Designing an antibody Fv against a colicin D immunity domain protein

The target is a colicin D immunity protein domain-containing protein from Pasteurellaceae, and the sequence used may be just one domain of it.

Target sequence: MTELLKLAIDFHNKKISVNEFQELYLDKWNGGTKGATQDEQNKEISIYYATECYNPNGIYLHNGEIDEVQLRKEIAEHLRELKLVD

The binder is an antibody Fv with a heavy chain (HC) and a light chain (LC), numbered sequentially along each chain rather than by an antibody scheme. Binder residues always carry HC or LC, and unprefixed residues belong to the target.

Starting design: VH: EVQLVQSGAEVKKPGASVKVSCKASGYTFTDYMIYWVRQAPGQGLEWIGEIYINTGLTNFNEKFKSRATLTVDTSTSTAYLELSSLRSEDTAVYYCARNNRRFYWGQGTLVTVSS VL: DIQMTQSPSSLSASVGDRVTITCKASQNVRRLLAWFQQKPGKAPKGLIRSATTLLSGVPSRFSGSGSGTDFTLTISSLQPEDFATYYCQQRSIDSLTFGQGTKVEIK

Modelled complex:
Amino acid sequence: MTELLKLAIDFHNKKISVNEFQELYLDKWNGGTKGATQDEQNKEISIYYATECYNPNGIYLHNGEIDEVQLRKEIAEHLRELKLVD
Amino acid sequence: EVQLVQSGAEVKKPGASVKVSCKASGYTFTDYMIYWVRQAPGQGLEWIGEIYINTGLTNFNEKFKSRATLTVDTSTSTAYLELSSLRSEDTAVYYCARNNRRFYWGQGTLVTVSS
Amino acid sequence: DIQMTQSPSSLSASVGDRVTITCKASQNVRRLLAWFQQKPGKAPKGLIRSATTLLSGVPSRFSGSGSGTDFTLTISSLQPEDFATYYCQQRSIDSLTFGQGTKVEIK
Repeated sequence: MTELLKLAIDFHNKKISVNEFQELYLDKWNGGTKGATQDEQNKEISIYYATECYNPNGIYLHNGEIDEVQLRKEIAEHLRELKLVD
Repeated sequence: EVQLVQSGAEVKKPGASVKVSCKASGYTFTDYMIYWVRQAPGQGLEWIGEIYINTGLTNFNEKFKSRATLTVDTSTSTAYLELSSLRSEDTAVYYCARNNRRFYWGQGTLVTVSS
Repeated sequence: DIQMTQSPSSLSASVGDRVTITCKASQNVRRLLAWFQQKPGKAPKGLIRSATTLLSGVPSRFSGSGSGTDFTLTISSLQPEDFATYYCQQRSIDSLTFGQGTKVEIK
């Protein structure tokens, strides 16, 4: 299990806030994790792009932006497909 | 300071191959993917493909998938693009770039394909 | 493949003008869109990421807006150093596509 996926699991389990998660994930991602399977890397990339679309100011969401509820939904789906959460 | 320094200009005949290098410095090479873009004279930017350095996984523009090979040498922090079966329309400036929250580009490598 | 279409292909403007360049995607790209500036003989330079986020060191006269399929780059008061070609770029998991470019020329 990669460090980025561990971070996503912590976010899923509400151990860190969405704004902390966004900052940490976007700052750390971008090279592929050594030893990751192709499925793990594809999910890391999918989580990155979903997190990039999160707008912390939910009052001014534009078409194509997502709020925390949608971000959590997408990340949970990716983690479930990797069998890392229920 | 992040830098991507590319190999020098090349002149090739149709049917040949070319290999362009891109040496990275100023950051941890394995933490970021490298992508390649070309620009024919007077034309726009065209994505060729990308490589995730730690895993070696690649994605390609379908146009180049059969002719392009992306490799890396982590010991020298260098990425390579090889393009085979060259045609005159492959004449372009070839750029390597690093993504993430900032965009860093190599200086470009002119490849001229002429008979 | 996702097609990115810029408008206009070229424009002539004077220093101080407000310049607006549009980029349309053939599919929804959310906000995964960047803008680049390129001067002749130089590599592209990033201006905006994530549709609206101005990159460090980029003058505040540049701004981006839009999401989904319709995006705009605006230069509020054109300066002499802004005469260049501008490109939008979309990014999805397995696709990266540039618009065809917009050349901004001195009138």

The site includes a glycine-rich loop from W29 to T37, a helical face running from Q38 past Y49 to E52 and C53, and an acidic flank with E65 and E74. The HC starts out over the loop and the beginning of the helical face, while the LC covers the rest. All structures and effects on binding here come from a structure prediction model, so they are presumably reasonable guesses, but none is a measurement.

1. The first candidate makes the change LC L32→M in CDR-L1, where the leucine rests against Y49, E52 and C53. It underperforms the starting design in silico and is dropped. The model cannot place the complex with confidence, so there are no new contacts to read. Methionine is similarly hydrophobic but longer and more flexible, which suggests that shape matters here.

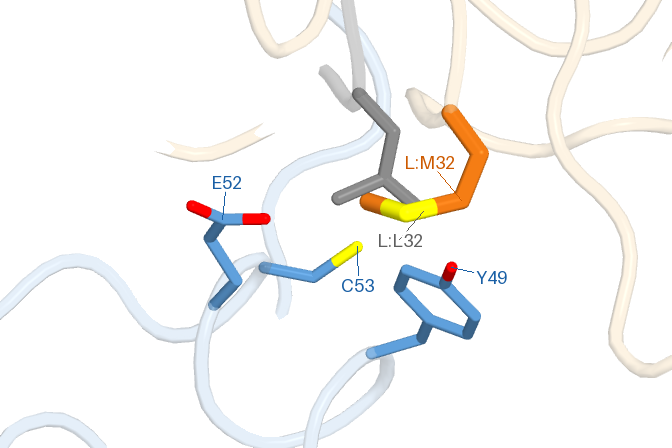
LC L32→M near Y49, E52 and C53, with the old side chain gray, the new one orange and the target's residues blue. Dashes in these pictures mark polar contacts in a single prediction; a bond that most other predictions lack is treated as absent in the text.

2. HC L57 in CDR-H2 lies against Q38 and Q41, and this candidate tries HC L57→I. The change is predicted to be harmless but no real gain, so the starting design remains the running best. Isoleucine meets the same glutamines, and either isomer seems able to cover the nonpolar parts of their side chains.

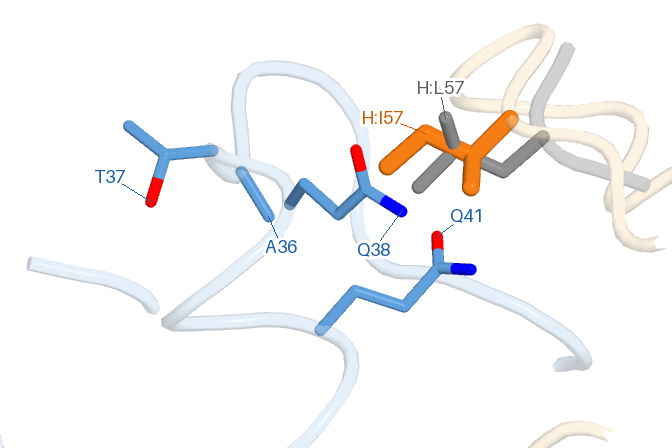
HC L57→I beside Q38 and Q41.

3. Three changes come together: HC L57→V, LC R30→S and LC L32→P. The leucines make the contacts just described, while LC R30 in CDR-L1 touches C53 and G64 and forms a salt bridge with E74. The predicted effect is strongly negative, and none is kept. No reliable pose emerges. Serine cannot replace the charge pair, proline constrains the loop backbone and valine has less reach, so any of them could contribute.

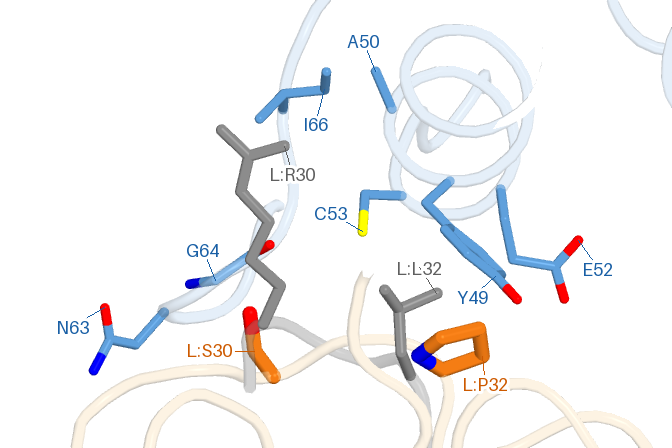
LC L32→P and LC R30→S, laid onto the earlier design's pose, near Y49, E52, C53 and G64.

4. Next come HC N54→Y in CDR-H2 and LC S50→I in CDR-L2. The asparagine hydrogen-bonds to the backbone of G32 and touches K34, and the serine hydrogen-bonds to E52. This candidate outperforms the starting design in silico and becomes the running best. HC Y54 lies against T33 and K34, and LC I50 against E52. In addition, HC T55 gains a backbone hydrogen bond to Q38, and LC I93 reaches S46. Broader packing apparently outweighs the lost hydrogen bonds, though this candidate alone cannot divide the credit.

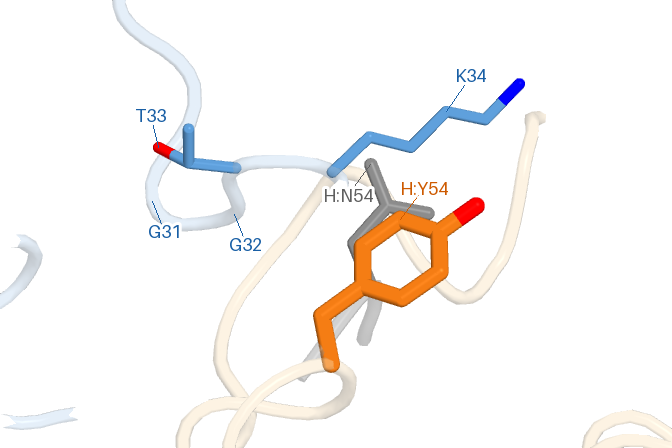
HC N54→Y beside G32, T33 and K34.

5. This candidate pairs HC G56→D in CDR-H2 with HC N99→Y in CDR-H3. The glycine only grazes Q38, and the asparagine has no consistent contact with the target. The pair is predicted to be very harmful and is discarded. HC D56 finds no lasting partner, and HC Y99 merely brushes Y49. Although HC N100 gains a hydrogen bond to Y48, HC Y32 loses N30, HC Y52 loses Q41 and HC T55 loses A36. The added charge or bulk may displace neighbouring residues that hold the target.

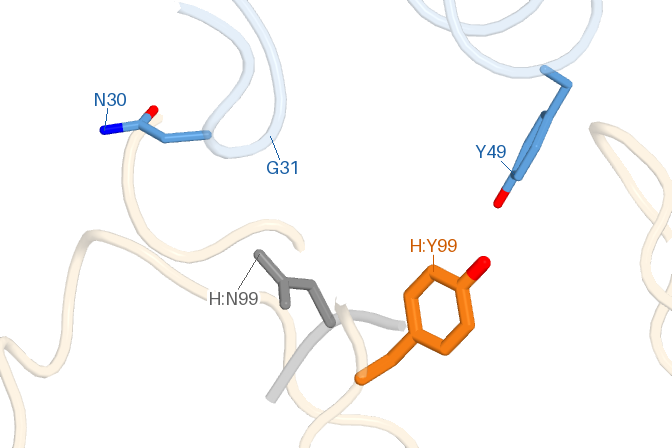
HC N99→Y with N30, G31 and Y49.

6. The changes here are HC M33→Y, LC L32→M and LC R49→G. In the running best, HC M33 of CDR-H1 lightly touches N30 and G31, LC L32 sits against Y49 and C53, and the framework residue LC R49 forms a salt bridge with E52. The candidate underperforms badly in silico and is set aside, with no dependable pose to inspect. LC L32→M was already unfavorable alone, and removing a charge partner of E52 or crowding the target loop could add to the cost.

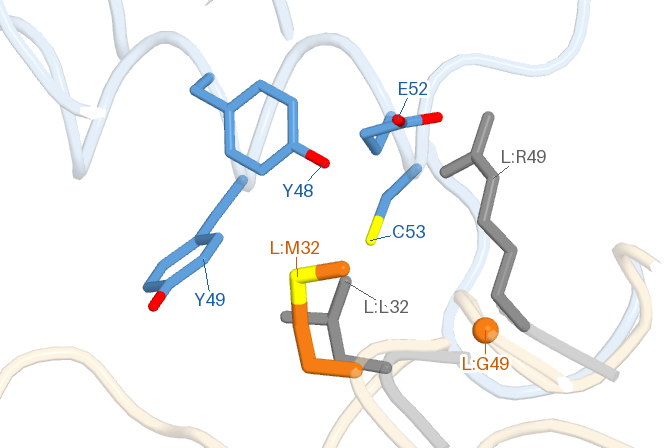
LC L32→M and LC R49→G near Y49, E52 and C53.

7. HC Y32 in CDR-H1 leans on N30, and the change is HC Y32→N. The predicted effect is positive, making this the running best. The asparagine still touches N30, while HC Y54 loses its contact with T33. A smaller polar side chain may sit more easily beside this loop, but the contacts do not explain the gain.

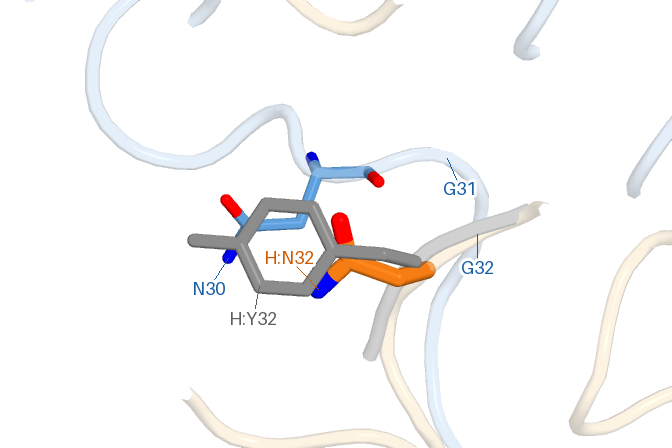
HC Y32→N beside N30, G31 and G32.

8. LC I93→R replaces a CDR-L3 isoleucine that lies against I45 and S46. The predicted effect is neutral, and the running best keeps its isoleucine. Arginine hydrogen-bonds to N42 and S46 and also contacts I45 and Y49. The cost of taking a flexible, charged side chain out of water may offset these additions.

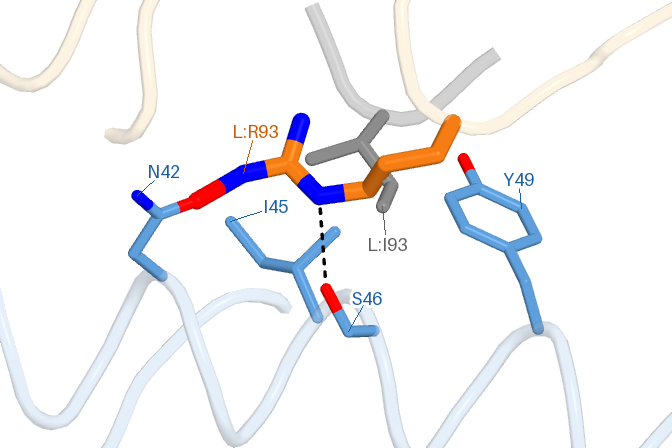
LC I93→R with N42, I45, S46 and Y49.

9. LC I50→S returns the isoleucine that rests on E52 to its original identity. This is predicted to be harmful, so the isoleucine stays. Serine restores the hydrogen bond to E52, and LC L32 regains contact with that residue. However, HC R101 loses its hydrogen bond to the backbone of L26, and LC R31 loses those to the backbone of E52 and Y54. Isoleucine therefore seems to earn its place, perhaps by seating the Fv so that these arginines reach the target's main chain.

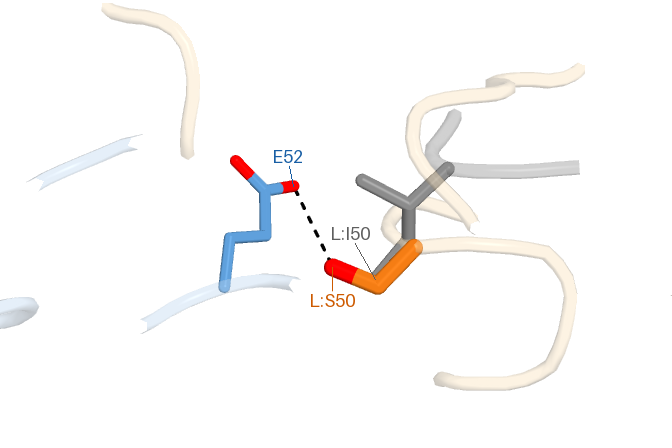
LC I50→S beside E52.

10. This candidate combines HC M33→Y with HC Y54→N. The methionine now has no persistent target contact, while the tyrosine lies along K34 and G35. The predicted effect is strongly negative, and both changes are dropped. HC Y33 just grazes G31, and HC N54 recovers its hydrogen bond to the backbone of G32. HC N32 trades packing on N30 for a backbone hydrogen bond, and HC T55 loses its hold on A36 and Q38. Removing the ring may loosen CDR-H2, but the bulk of HC Y33 could also be responsible.

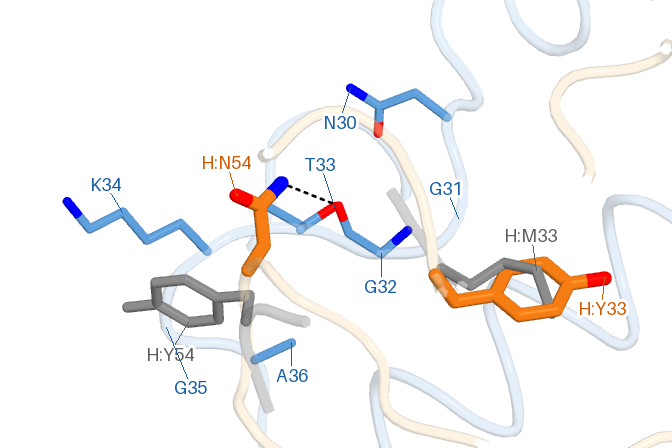
HC Y54→N and HC M33→Y along the target loop from N30 to A36.

11. HC Y54→M alone replaces the ring that lies along K34 and G35. The candidate underperforms in silico and is not kept. Methionine retains K34 but misses G35. HC T55 again loses A36 and its hydrogen bond to Q38, and LC R31 loses its bond to the backbone of E52. A flat ring probably covers this exposed stretch of loop better than a flexible chain does.

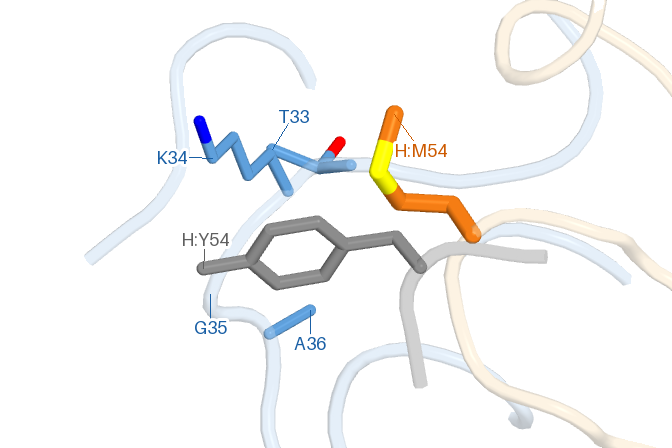
HC Y54→M near K34, G35 and A36.

12. HC N32→R and HC Y52→K are tried together. The asparagine touches N30, and the CDR-H2 tyrosine spans G31, Q41 and I45. The combination is predicted to be very harmful and is rejected. The model settles on no convincing pose. Lysine may be a poor substitute for a ring bridging loop and helix, and arginine may crowd N30, but the two effects cannot be separated.

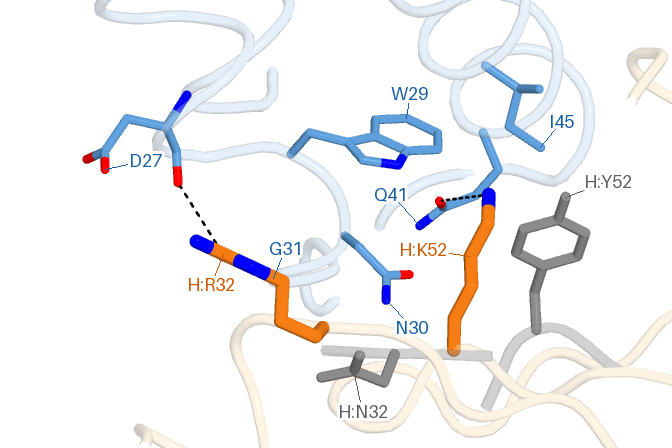
HC Y52→K and HC N32→R near N30, G31, Q41 and I45.

13. The change HC R101→I falls in CDR-H3. This arginine hydrogen-bonds to the backbone of L26, lies against L26 and Y48, and forms a salt bridge with E52. The candidate falls far short of the running best in silico and is discarded. Its pose is too uncertain to interpret. Isoleucine has neither the reach, the charge nor the hydrogen-bond donors of arginine, which likely explains the loss.

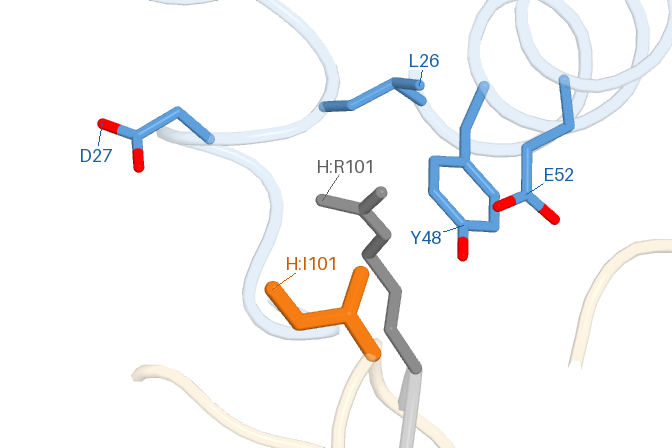
HC R101→I with L26, Y48 and E52.

14. Two arginines are replaced in HC R98→L and LC R49→I. The first, in CDR-H3, only skims N30, while the second pairs with E52. The predicted effect is strongly negative, so both arginines remain. Neither replacement keeps a regular target contact. HC N32 gains packing and a hydrogen bond at G31, but HC Y54 loses G35, and HC T55 loses A36 and its bond to Q38. The missing salt bridge is a plausible cause, though HC R98 may also support the shape of its own loop.

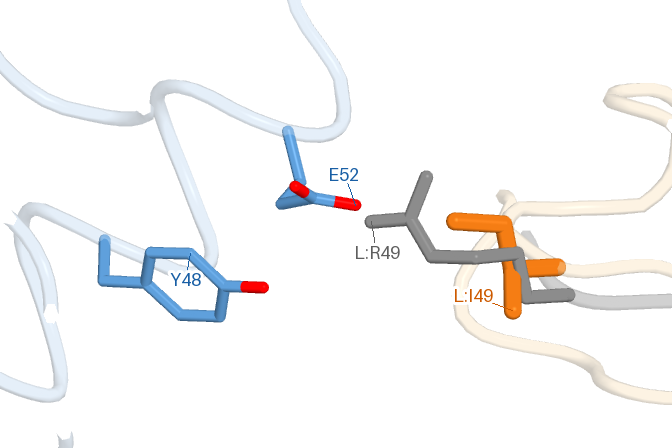
LC R49→I near Y48 and E52.

15. HC L57→N is combined with LC I50→S. The leucine currently covers Q38 and N42, and the isoleucine rests on E52. This candidate underperforms by a wide margin in silico and is dropped. HC N57 makes only glancing contact with Q38, Q41 and N42, while LC S50 hydrogen-bonds to E52. HC D31 gains a bond to the backbone of K34, but HC T55 loses its hold on A36 and Q38, and HC R101 loses its bond to L26. The setback exceeds that of LC I50→S alone, suggesting that HC position 57 prefers a nonpolar side chain despite its polar neighbours.

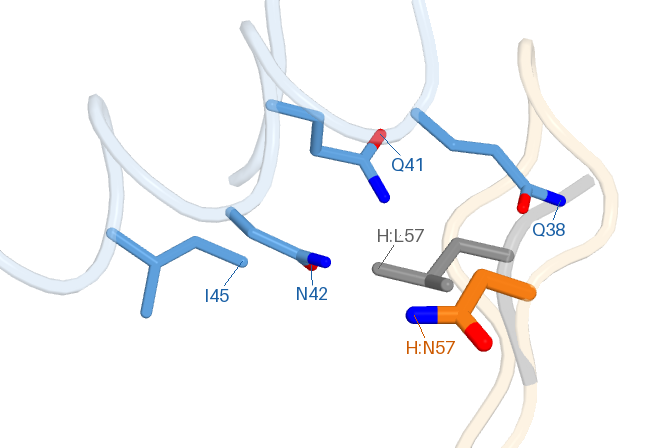
HC L57→N beside Q38, Q41 and N42.

16. This candidate carries HC Y54→W, HC G56→R and LC I93→R. Beforehand, the tyrosine lies along K34 and G35, the glycine grazes Q38, and the isoleucine touches I45 and S46. The set is predicted to be helpful, and all three changes enter the running best. HC W54 extends across K34, G35 and A36, while HC R56 still only brushes Q38. LC R93 hydrogen-bonds to N42 and S46 and keeps contact with I45. HC T30 now touches K34, and HC D31 bonds to its backbone. The larger ring is an appealing explanation, since LC I93→R was neutral alone, but no candidate isolates either HC change.

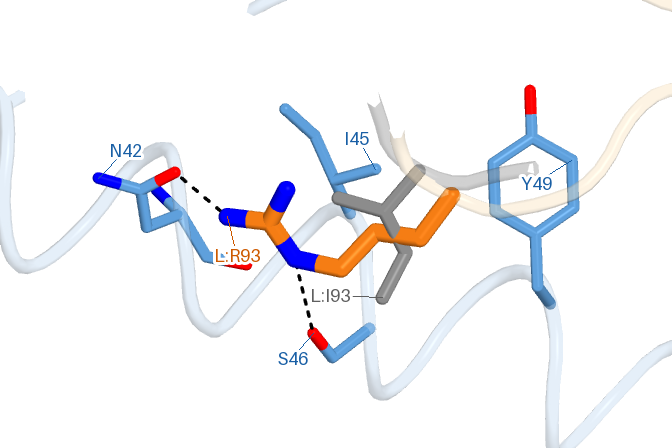
LC I93→R with N42, I45, S46 and Y49.

17. LC L32→V shortens the leucine that sits against Y49 and C53. The predicted effect is strongly negative, and leucine is retained. No trustworthy pose is found. Valine is shorter and branches next to the backbone, so it may fail to fill the space. Together with the methionine result, this points to a need for a close fit.

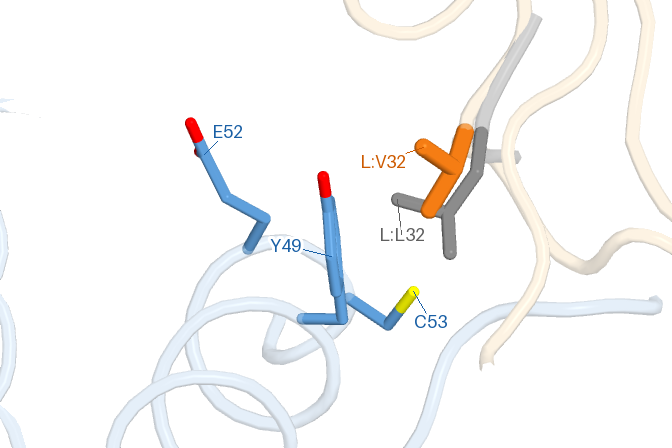
LC L32→V, laid onto the earlier design's pose, near Y49, E52 and C53.

The best design overall is candidate 16, which differs from the start by HC Y32→N, HC N54→W, HC G56→R, LC S50→I and LC I93→R. It far outperforms the starting design in silico, and its interface is predicted with confidence.

Final design: VH: EVQLVQSGAEVKKPGASVKVSCKASGYTFTDNMIYWVRQAPGQGLEWIGEIYIWTRLTNFNEKFKSRATLTVDTSTSTAYLELSSLRSEDTAVYYCARNNRRFYWGQGTLVTVSS VL: DIQMTQSPSSLSASVGDRVTITCKASQNVRRLLAWFQQKPGKAPKGLIRIATTLLSGVPSRFSGSGSGTDFTLTISSLQPEDFATYYCQQRSRDSLTFGQGTKVEIK

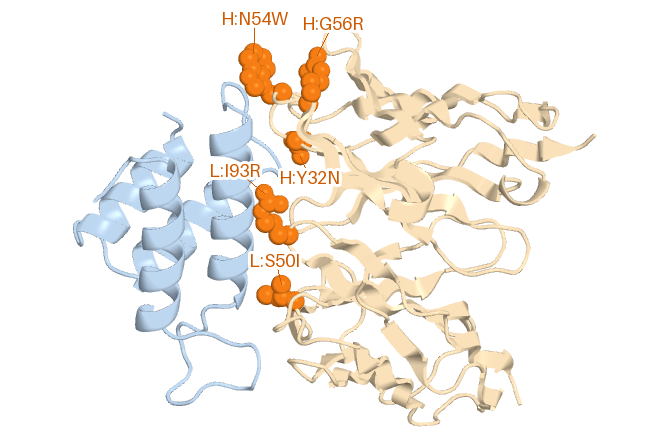
The whole final complex, with the target pale blue, the binder pale orange and the side chains that differ from the start as orange spheres.

Against this target, the predictions favor a binder that covers the glycine-rich loop and surrounds the acidic end of the site with arginines. The loop is best met by an aromatic ring at HC position 54, with asparagine preferred over tyrosine at HC position 32. HC Y52 and HC T55 connect this region to the helical face, where leucine or isoleucine suits HC position 57. Farther along, the predictions favor leucine at LC position 32 against Y49 and C53, and isoleucine over serine at LC position 50. LC position 93 accepts either isoleucine or arginine.

Among the arginines, HC R101 has the clearest support, linking L26, Y48 and E52. LC R49 also pairs with E52 and LC R30 with E74, though both were replaced only alongside other changes. LC R31 at E65 and LC R91 at Y49 were never varied. The predictions argue against removing the salt bridges, reshaping LC L32, or giving up nonpolar and aromatic coverage for a small polar side chain, even one that adds a hydrogen bond.